The target is an Hpt domain-containing protein from Devosia sp.: MVSQVLRKSEKTEERPAQRPIDMVHLSRQSLGDPGLEEEILRMFDQLAAAYVGRLRGAVKDDDTLLSLHSLKGASAGVGARAIASLTSEAEAEFRLEGKLSGERLADISMAVEEVRTYISELLGD

The starting binder is a nanobody: QVQLQESGGGLVQAGGSLRLSCAASGTISSIEIMGWYRQAPGKEREFVATIDYSGLAVYADSVKGRFTISRDNAKNTVYLQMNSLKPEDTAVYYCAVLGSESDDSPDFSFYWGQGTQVTVSS

Here is the predicted structure of the unmutated complex.
Amino acid sequence: MVSQVLRKSEKTEERPAQRPIDMVHLSRQSLGDPGLEEEILRMFDQLAAAYVGRLRGAVKDDDTLLSLHSLKGASAGVGARAIASLTSEAEAEFRLEGKLSGERLADISMAVEEVRTYISELLGD
Amino acid sequence: QVQLQESGGGLVQAGGSLRLSCAASGTISSIEIMGWYRQAPGKEREFVATIDYSGLAVYADSVKGRFTISRDNAKNTVYLQMNSLKPEDTAVYYCAVLGSESDDSPDFSFYWGQGTQVTVSS
């Protein structure tokens, strides 16, 4: 039974925080233009907030699926991998079970806020 | 390969209107976001407007109330209706698309058009 010790060790290891956005990916998407990177990040900041708001207020199943799909696509495009993964999992679960759990929504919301904070710090806002 | 074809640019007097179009074609299989960026002489390229598949639009502050973005999902085409044009709107306008060439393993990428010139004279 070594798994307990390994899990505790790995959680307490001092590693650099994984960046919320893959900046190498984003640089490729923006043609290597730093000004364009900034504009894409500002666009994503607004869209991500709007999608989370739609998820919190969604009444119809179609609205939930559209918002999850849109957030997944936008996140993948800018290199926000954690959001893309969480939304992909939530979309798959929703298609199977017909619901978006409060835990899933909380995880997505937290990942979005982490990215938005990173963008704010990167852009000096 | 993905192809973006912009049209609708030109010369217009201040206060006038133009409508830009951009059609996406080729190997693109799904398109999540379509939009417009612009680059004025001597300046960096800047965001103008985007619209997602569901119709959610986002605008730069400098164009809110004057520009309207829309899309036709059946034609994979995005439009920018530009009203009350000002000399500071003079720029090359670039179509941008966030989409994927694969249905099975979607790897969403940004695609960029060649640009269309908009010139607003005083």

The site is mostly helical. On the target, Leu36, Ile40, Met43 and Leu47 form a hydrophobic strip, Gly73, Ala74, Ala76 and Gly77 offer a surface with little side-chain bulk, and Gln29, Tyr51, Arg54 and Ser70 supply hydrogen bonds. Numbering is sequential along each chain and follows no antibody scheme. None of these binders has been made or tested; structures and outcomes alike are computed. Each mutant is built on the baseline, the best design so far.

## Mutant 1

Asp52→Glu, Leu98→Ile and Phe110→Gly together greatly hurt predicted binding. In the baseline, Asp52 hydrogen-bonds to target Tyr51, Leu98 covers target Ala74 and Gly77, and Phe110 lies against target Gln29 and Ile40. The mutant cannot be placed reliably, so its contacts offer no explanation.

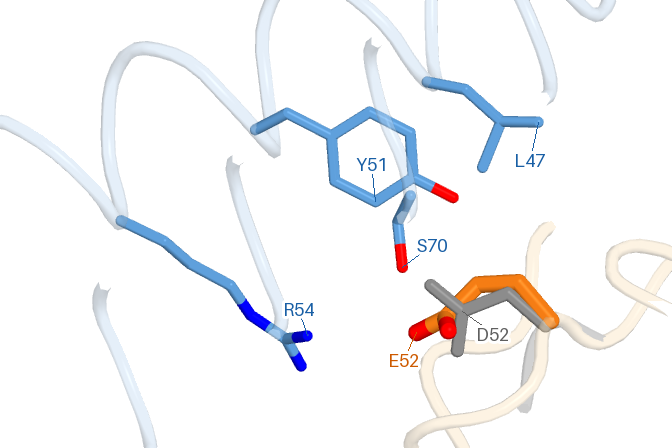
Asp52→Glu overlaid on the baseline pose, with the old side chain gray, the new one orange, and target Leu47, Tyr51, Arg54 and Ser70 blue. Throughout, dashed lines are the polar contacts of just the one model drawn; only those that persist from model to model count as bonds in the text.

## Mutant 2

With Asp52→Glu and Leu98→Arg in place, modelled engagement is far worse than the baseline's. Again the placement is uncertain. Glutamate lengthens a hydrogen-bonding side chain, while arginine brings charge to a nonpolar patch; either could be responsible.

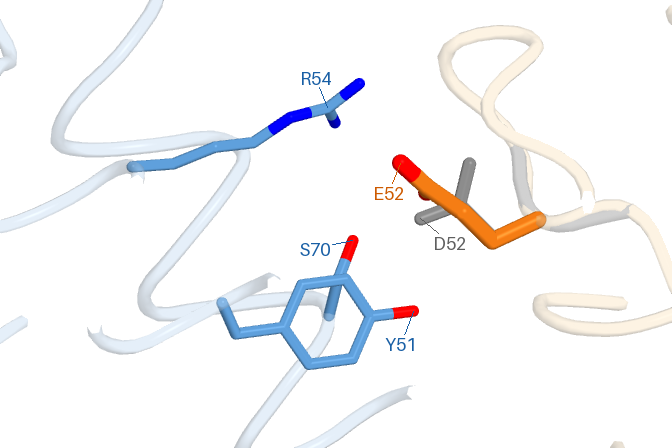
Asp52→Glu overlaid on the baseline pose, near target Tyr51, Arg54 and Ser70.

## Mutant 3

The Glu32→Phe, Leu56→Gln mutant is predicted to perform worse than the baseline. In CDR1, position 32 trades hydrogen bonds to target His69 and Ser70 for packing against His69 and Gly73. In CDR2, Gln56 hydrogen-bonds to target Arg54 but gives up leucine's packing against target Leu47, Tyr51 and Arg54, possibly a poor exchange.

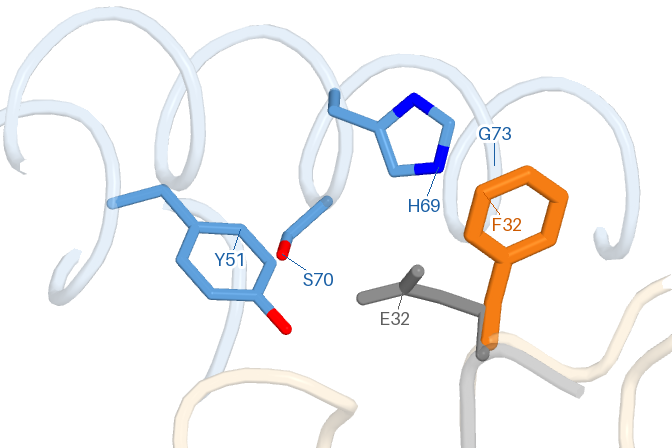
Glu32→Phe beside target His69, Ser70 and Gly73.

## Mutant 4

Should Glu32→His and Phe110→His be adopted, a weaker hold is expected. His32 bonds to the backbone of target His69 but loses target Ser70. In CDR3, His110 keeps its backbone bond to target Gln29 yet leaves target Ile40 for Gly77. A more polar ring may suit that hydrophobic neighbor less well.

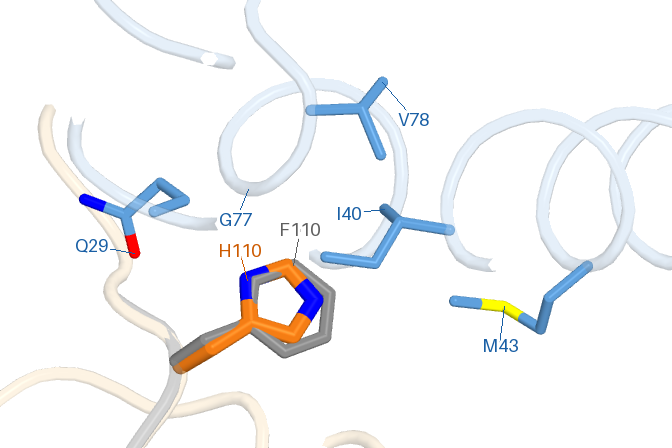
Phe110→His among target Gln29, Ile40 and Gly77.

## Mutant 5

Tyr53→Asp with Leu98→Val is flagged in the predictions as probably looser than the baseline. Binder position 53 makes only glancing contact before and after. Valine, shorter than leucine, loses target Ala74 and just grazes Gly77, suggesting insufficient reach. Elsewhere, binder Asp52 gains a bond to target Ser70, while binder Leu56 loses target Leu47.

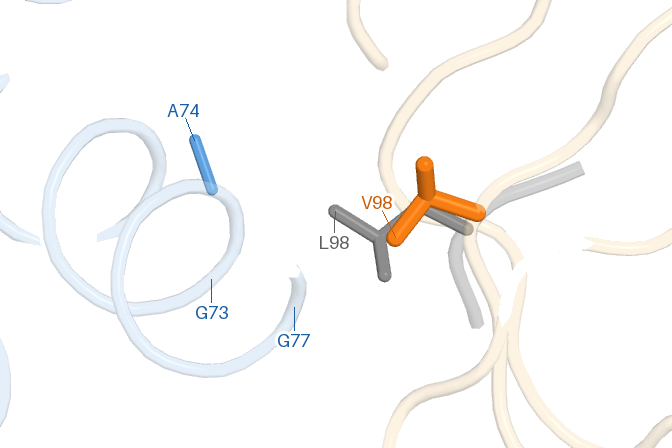
Leu98→Val facing target Gly73, Ala74 and Gly77.

## Mutant 6

Evaluated together, Phe108→Tyr and Ser109→Tyr help predicted binding, and both enter the baseline. Either ring at 108 rests on target Gly73 and Ala76. Where Ser109 only brushes target Gln29, Tyr109 lies against both it and target His25. That added surface is a plausible source of the gain, although neither substitution is tried alone.

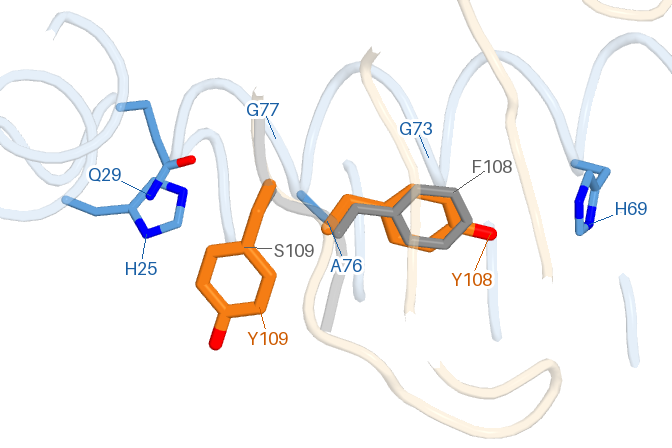
Phe108→Tyr and Ser109→Tyr with target His25, Gln29, Gly73 and Ala76.

## Mutant 7

With Glu32→Gln and Phe110→Gly, predicted engagement falls far below the baseline's. Neither new residue keeps a stable contact: position 32 loses its bond to target Ser70, and position 110 loses target Gln29, Ile40 and Met43. The binder shifts, and its Leu98, Tyr108 and Tyr109 also shed contacts, suggesting that the phenyl ring helps seat CDR3.

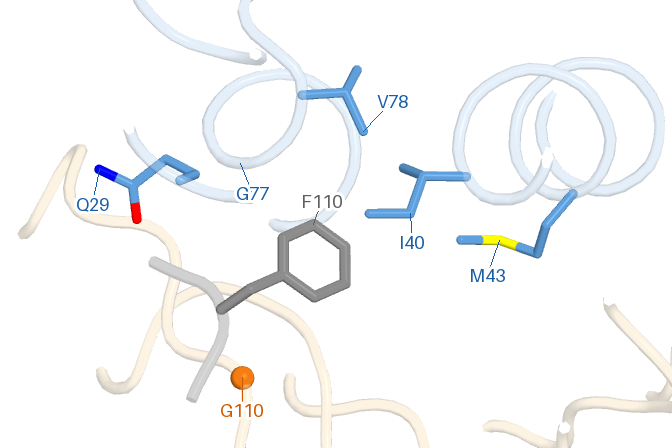
Phe110→Gly near target Gln29, Ile40 and Met43.

## Mutant 8

The mutant combining Ser54→Asp, Tyr108→Asn and Tyr109→Leu performs far worse than the baseline in the predictions. Asp54 loses serine's hydrogen bond to target Arg54 despite its complementary charge. Asn108 gains a backbone bond to target Gln29 but uncovers Gly73 and Ala76, and Leu109 scarcely reaches target Gln29. Removing the neighboring rings probably costs useful packing.

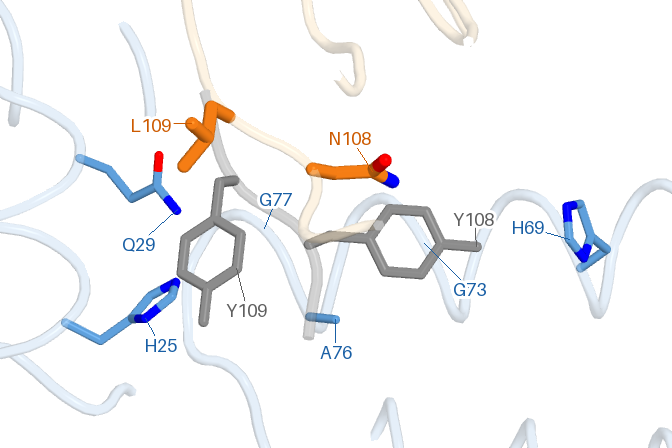
Tyr108→Asn and Tyr109→Leu with target His25, Gln29, Gly73 and Ala76.

## Mutant 9

Adopting Glu32→Asn and Val58→Ile is expected to hold the target more tightly, and both are carried forward. Glu32 bonds to target Ser70; the shorter, neutral Asn32 bonds to that residue's backbone and also meets target Gly73. Ile58 keeps valine's partners, target Gln46 and Leu47, perhaps filling the space more fully. Binder Ile33 also moves from target Ala74 to Met43.

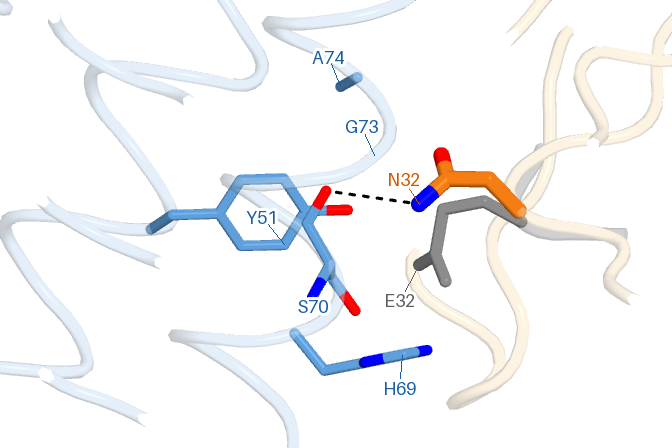
Glu32→Asn beside target Ser70, Gly73 and Ala74.

## Mutant 10

Tyr53→Ser with Ser54→Thr comes out as probably indistinguishable from the baseline in computed binding, and is not kept. Position 53 swaps a faint contact with target Leu66 for one with Ser70. Thr54 preserves serine's hydroxyl, its bond to target Arg54 and its contact with target Leu66.

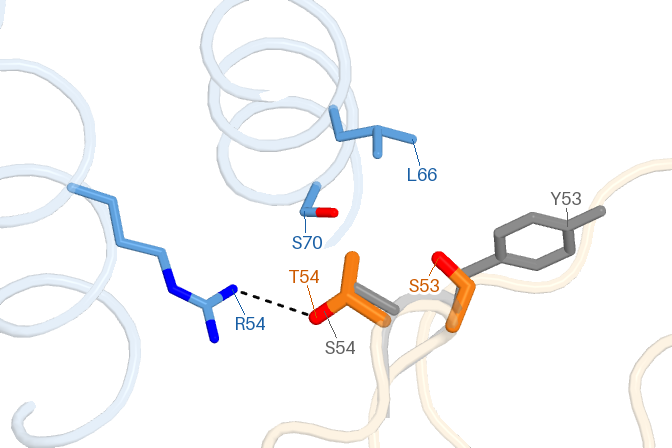
Tyr53→Ser and Ser54→Thr near target Arg54, Leu66 and Ser70.

## Mutant 11

Leu98→Phe and Phe110→Ser, evaluated as a pair, severely hurt predicted binding. Ser110 bonds to target Gln29 but loses Ile40. Phe98 leaves target Ala74 and Gly77 for Ile40 and Met43, apparently without making up for the missing ring. Binder Asn32 also loses target Ser70 and Gly73.

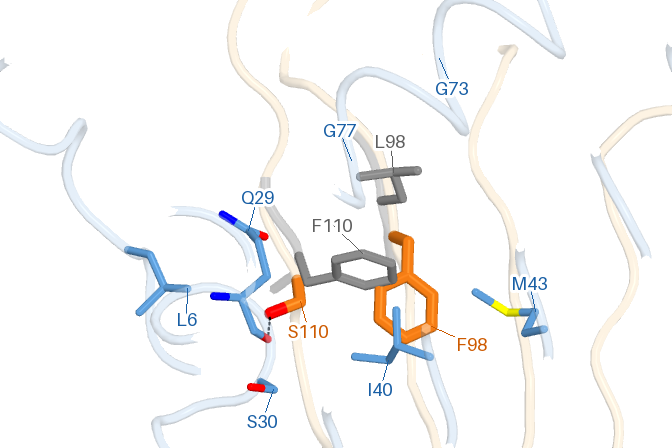
Leu98→Phe and Phe110→Ser among target Gln29, Ile40, Met43 and Gly77.

## Mutant 12

With Ile58→Met, Tyr109→Arg and Phe110→Arg in place, modelled engagement is much poorer than the baseline's. Met58 and Arg110 retain their predecessors' partners, but Arg109 loses target His25 and only skims Gln29. A retained contact can still be costly: Arg110 sets a charge against the target's hydrophobic Ile40, where shedding water is probably unfavorable.

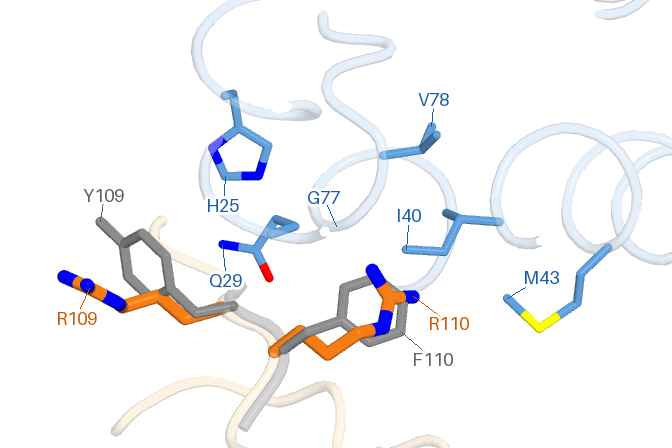
Tyr109→Arg and Phe110→Arg with target His25, Gln29 and Ile40.

## Mutant 13

The Ile33→Gly, Asp52→Ser mutant is predicted to perform far worse than the baseline. Ser52 maintains the hydrogen bond to target Tyr51, whereas Gly33 has no side chain to replace isoleucine against target Met43 and Leu47. Lost hydrophobic packing and a more flexible CDR1 are plausible causes, though the serine may contribute.

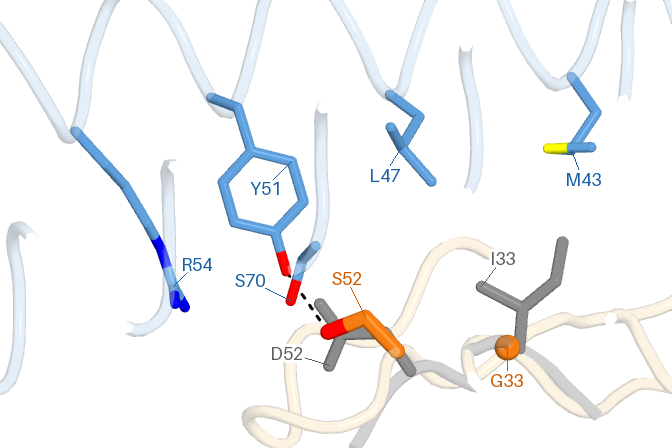
Ile33→Gly and Asp52→Ser facing target Met43, Leu47 and Tyr51.

## Mutant 14

Should Tyr53→Pro and Ser54→Phe be adopted, the predicted hold is about equally tight, so the baseline stands. Position 53 remains marginal. Phe54 keeps contact with target Leu66 while losing the bond to target Arg54, which suggests that bond is dispensable.

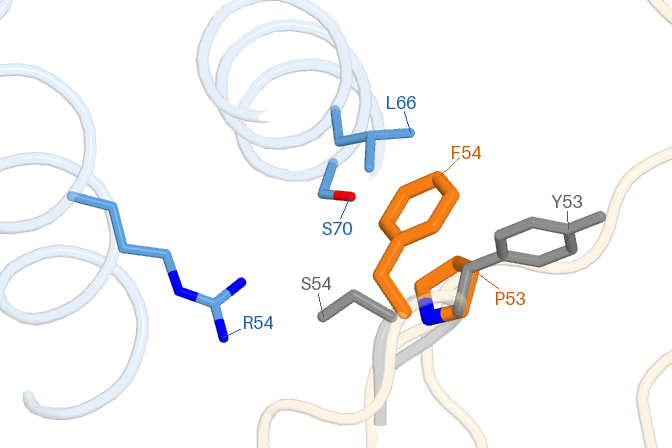
Tyr53→Pro and Ser54→Phe near target Arg54, Leu66 and Ser70.

## Mutant 15

Leu56→Trp with Ile58→Phe is flagged in the predictions as probably much looser than the baseline. Trp56 retains target Tyr51 and Arg54, Phe58 retains target Gln46 and Leu47, and both add target Ala50. Binder Asp52 even gains a salt bridge to target Arg54. However, binder Asn32 loses target Ser70 and Gly73, and binder Ile33 loses target Met43, so the bulky rings may lever CDR1 away.

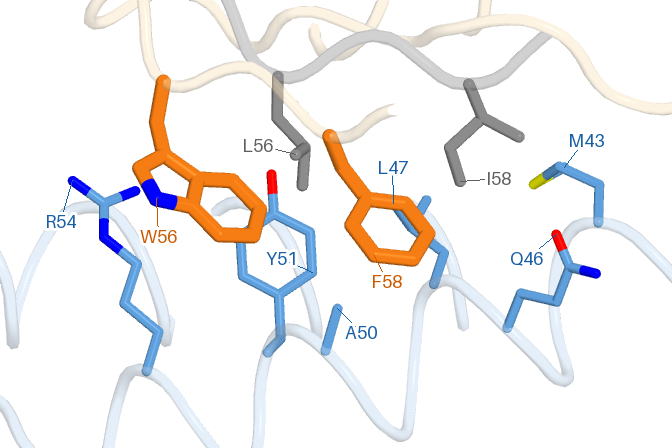
Leu56→Trp and Ile58→Phe along target Gln46, Leu47, Ala50, Tyr51 and Arg54.

## Mutant 16

Ile33→Leu, Ser54→Thr and Tyr108→Phe together help predicted binding and are kept. Leu33 still meets target Met43 and Leu47, and the restored Phe108 still covers target Gly73 and Ala76. Thr54 stays against target Leu66, but both it and binder Leu56 lose target Arg54. These contacts do not explain the gain.

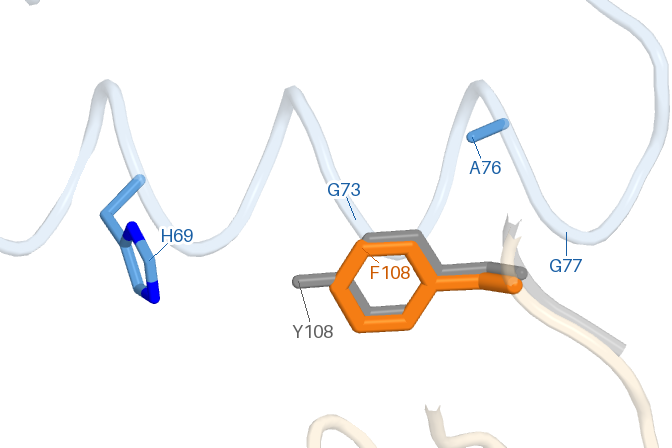
Tyr108→Phe over target His69, Gly73, Ala76 and Gly77.

## What this target wants

Mutant 16 is the best design overall, predicted to bind far better than the start. It carries Glu32→Asn, Ile33→Leu, Ser54→Thr, Val58→Ile and Ser109→Tyr: QVQLQESGGGLVQAGGSLRLSCAASGTISSINLMGWYRQAPGKEREFVATIDYTGLAIYADSVKGRFTISRDNAKNTVYLQMNSLKPEDTAVYYCAVLGSESDDSPDFYFYWGQGTQVTVSS

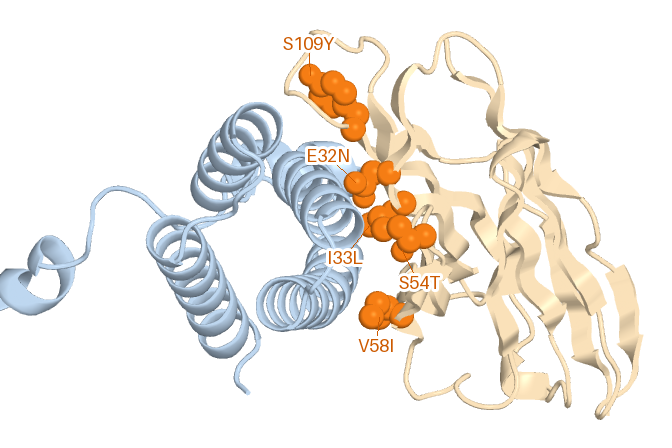
The final complex, with the target pale blue, the binder pale orange and side chains that differ from the start as orange spheres.

Because the substitutions come in groups, preferences at single positions are inferences. In CDR3, the predictions favor Leu98 and an aromatic residue at 108 over the target's glycine- and alanine-rich surface, Tyr109 against target His25 and Gln29, and Phe110 against target Gln29 and Ile40.

Around target Met43 and Leu47, they favor medium-sized aliphatic side chains at binder positions 33, 56 and 58. Short polar residues complete the fit, with Asn32 bonding to the backbone of target Ser70 and Asp52 to target Tyr51. Binder positions 53 and 54 tolerate considerable variety. The unvaried framework also contributes, with Tyr37, Arg45 and Trp112 around target Leu36, and Phe47 and Thr50 on target Met43.

The predictions disfavor designs that put glycine at binder position 33 or 110, strip the CDR3 rings, bring arginine to nonpolar contacts, or crowd 56 and 58 with aromatics. A new contact appears most useful when the rest of the interface stays seated.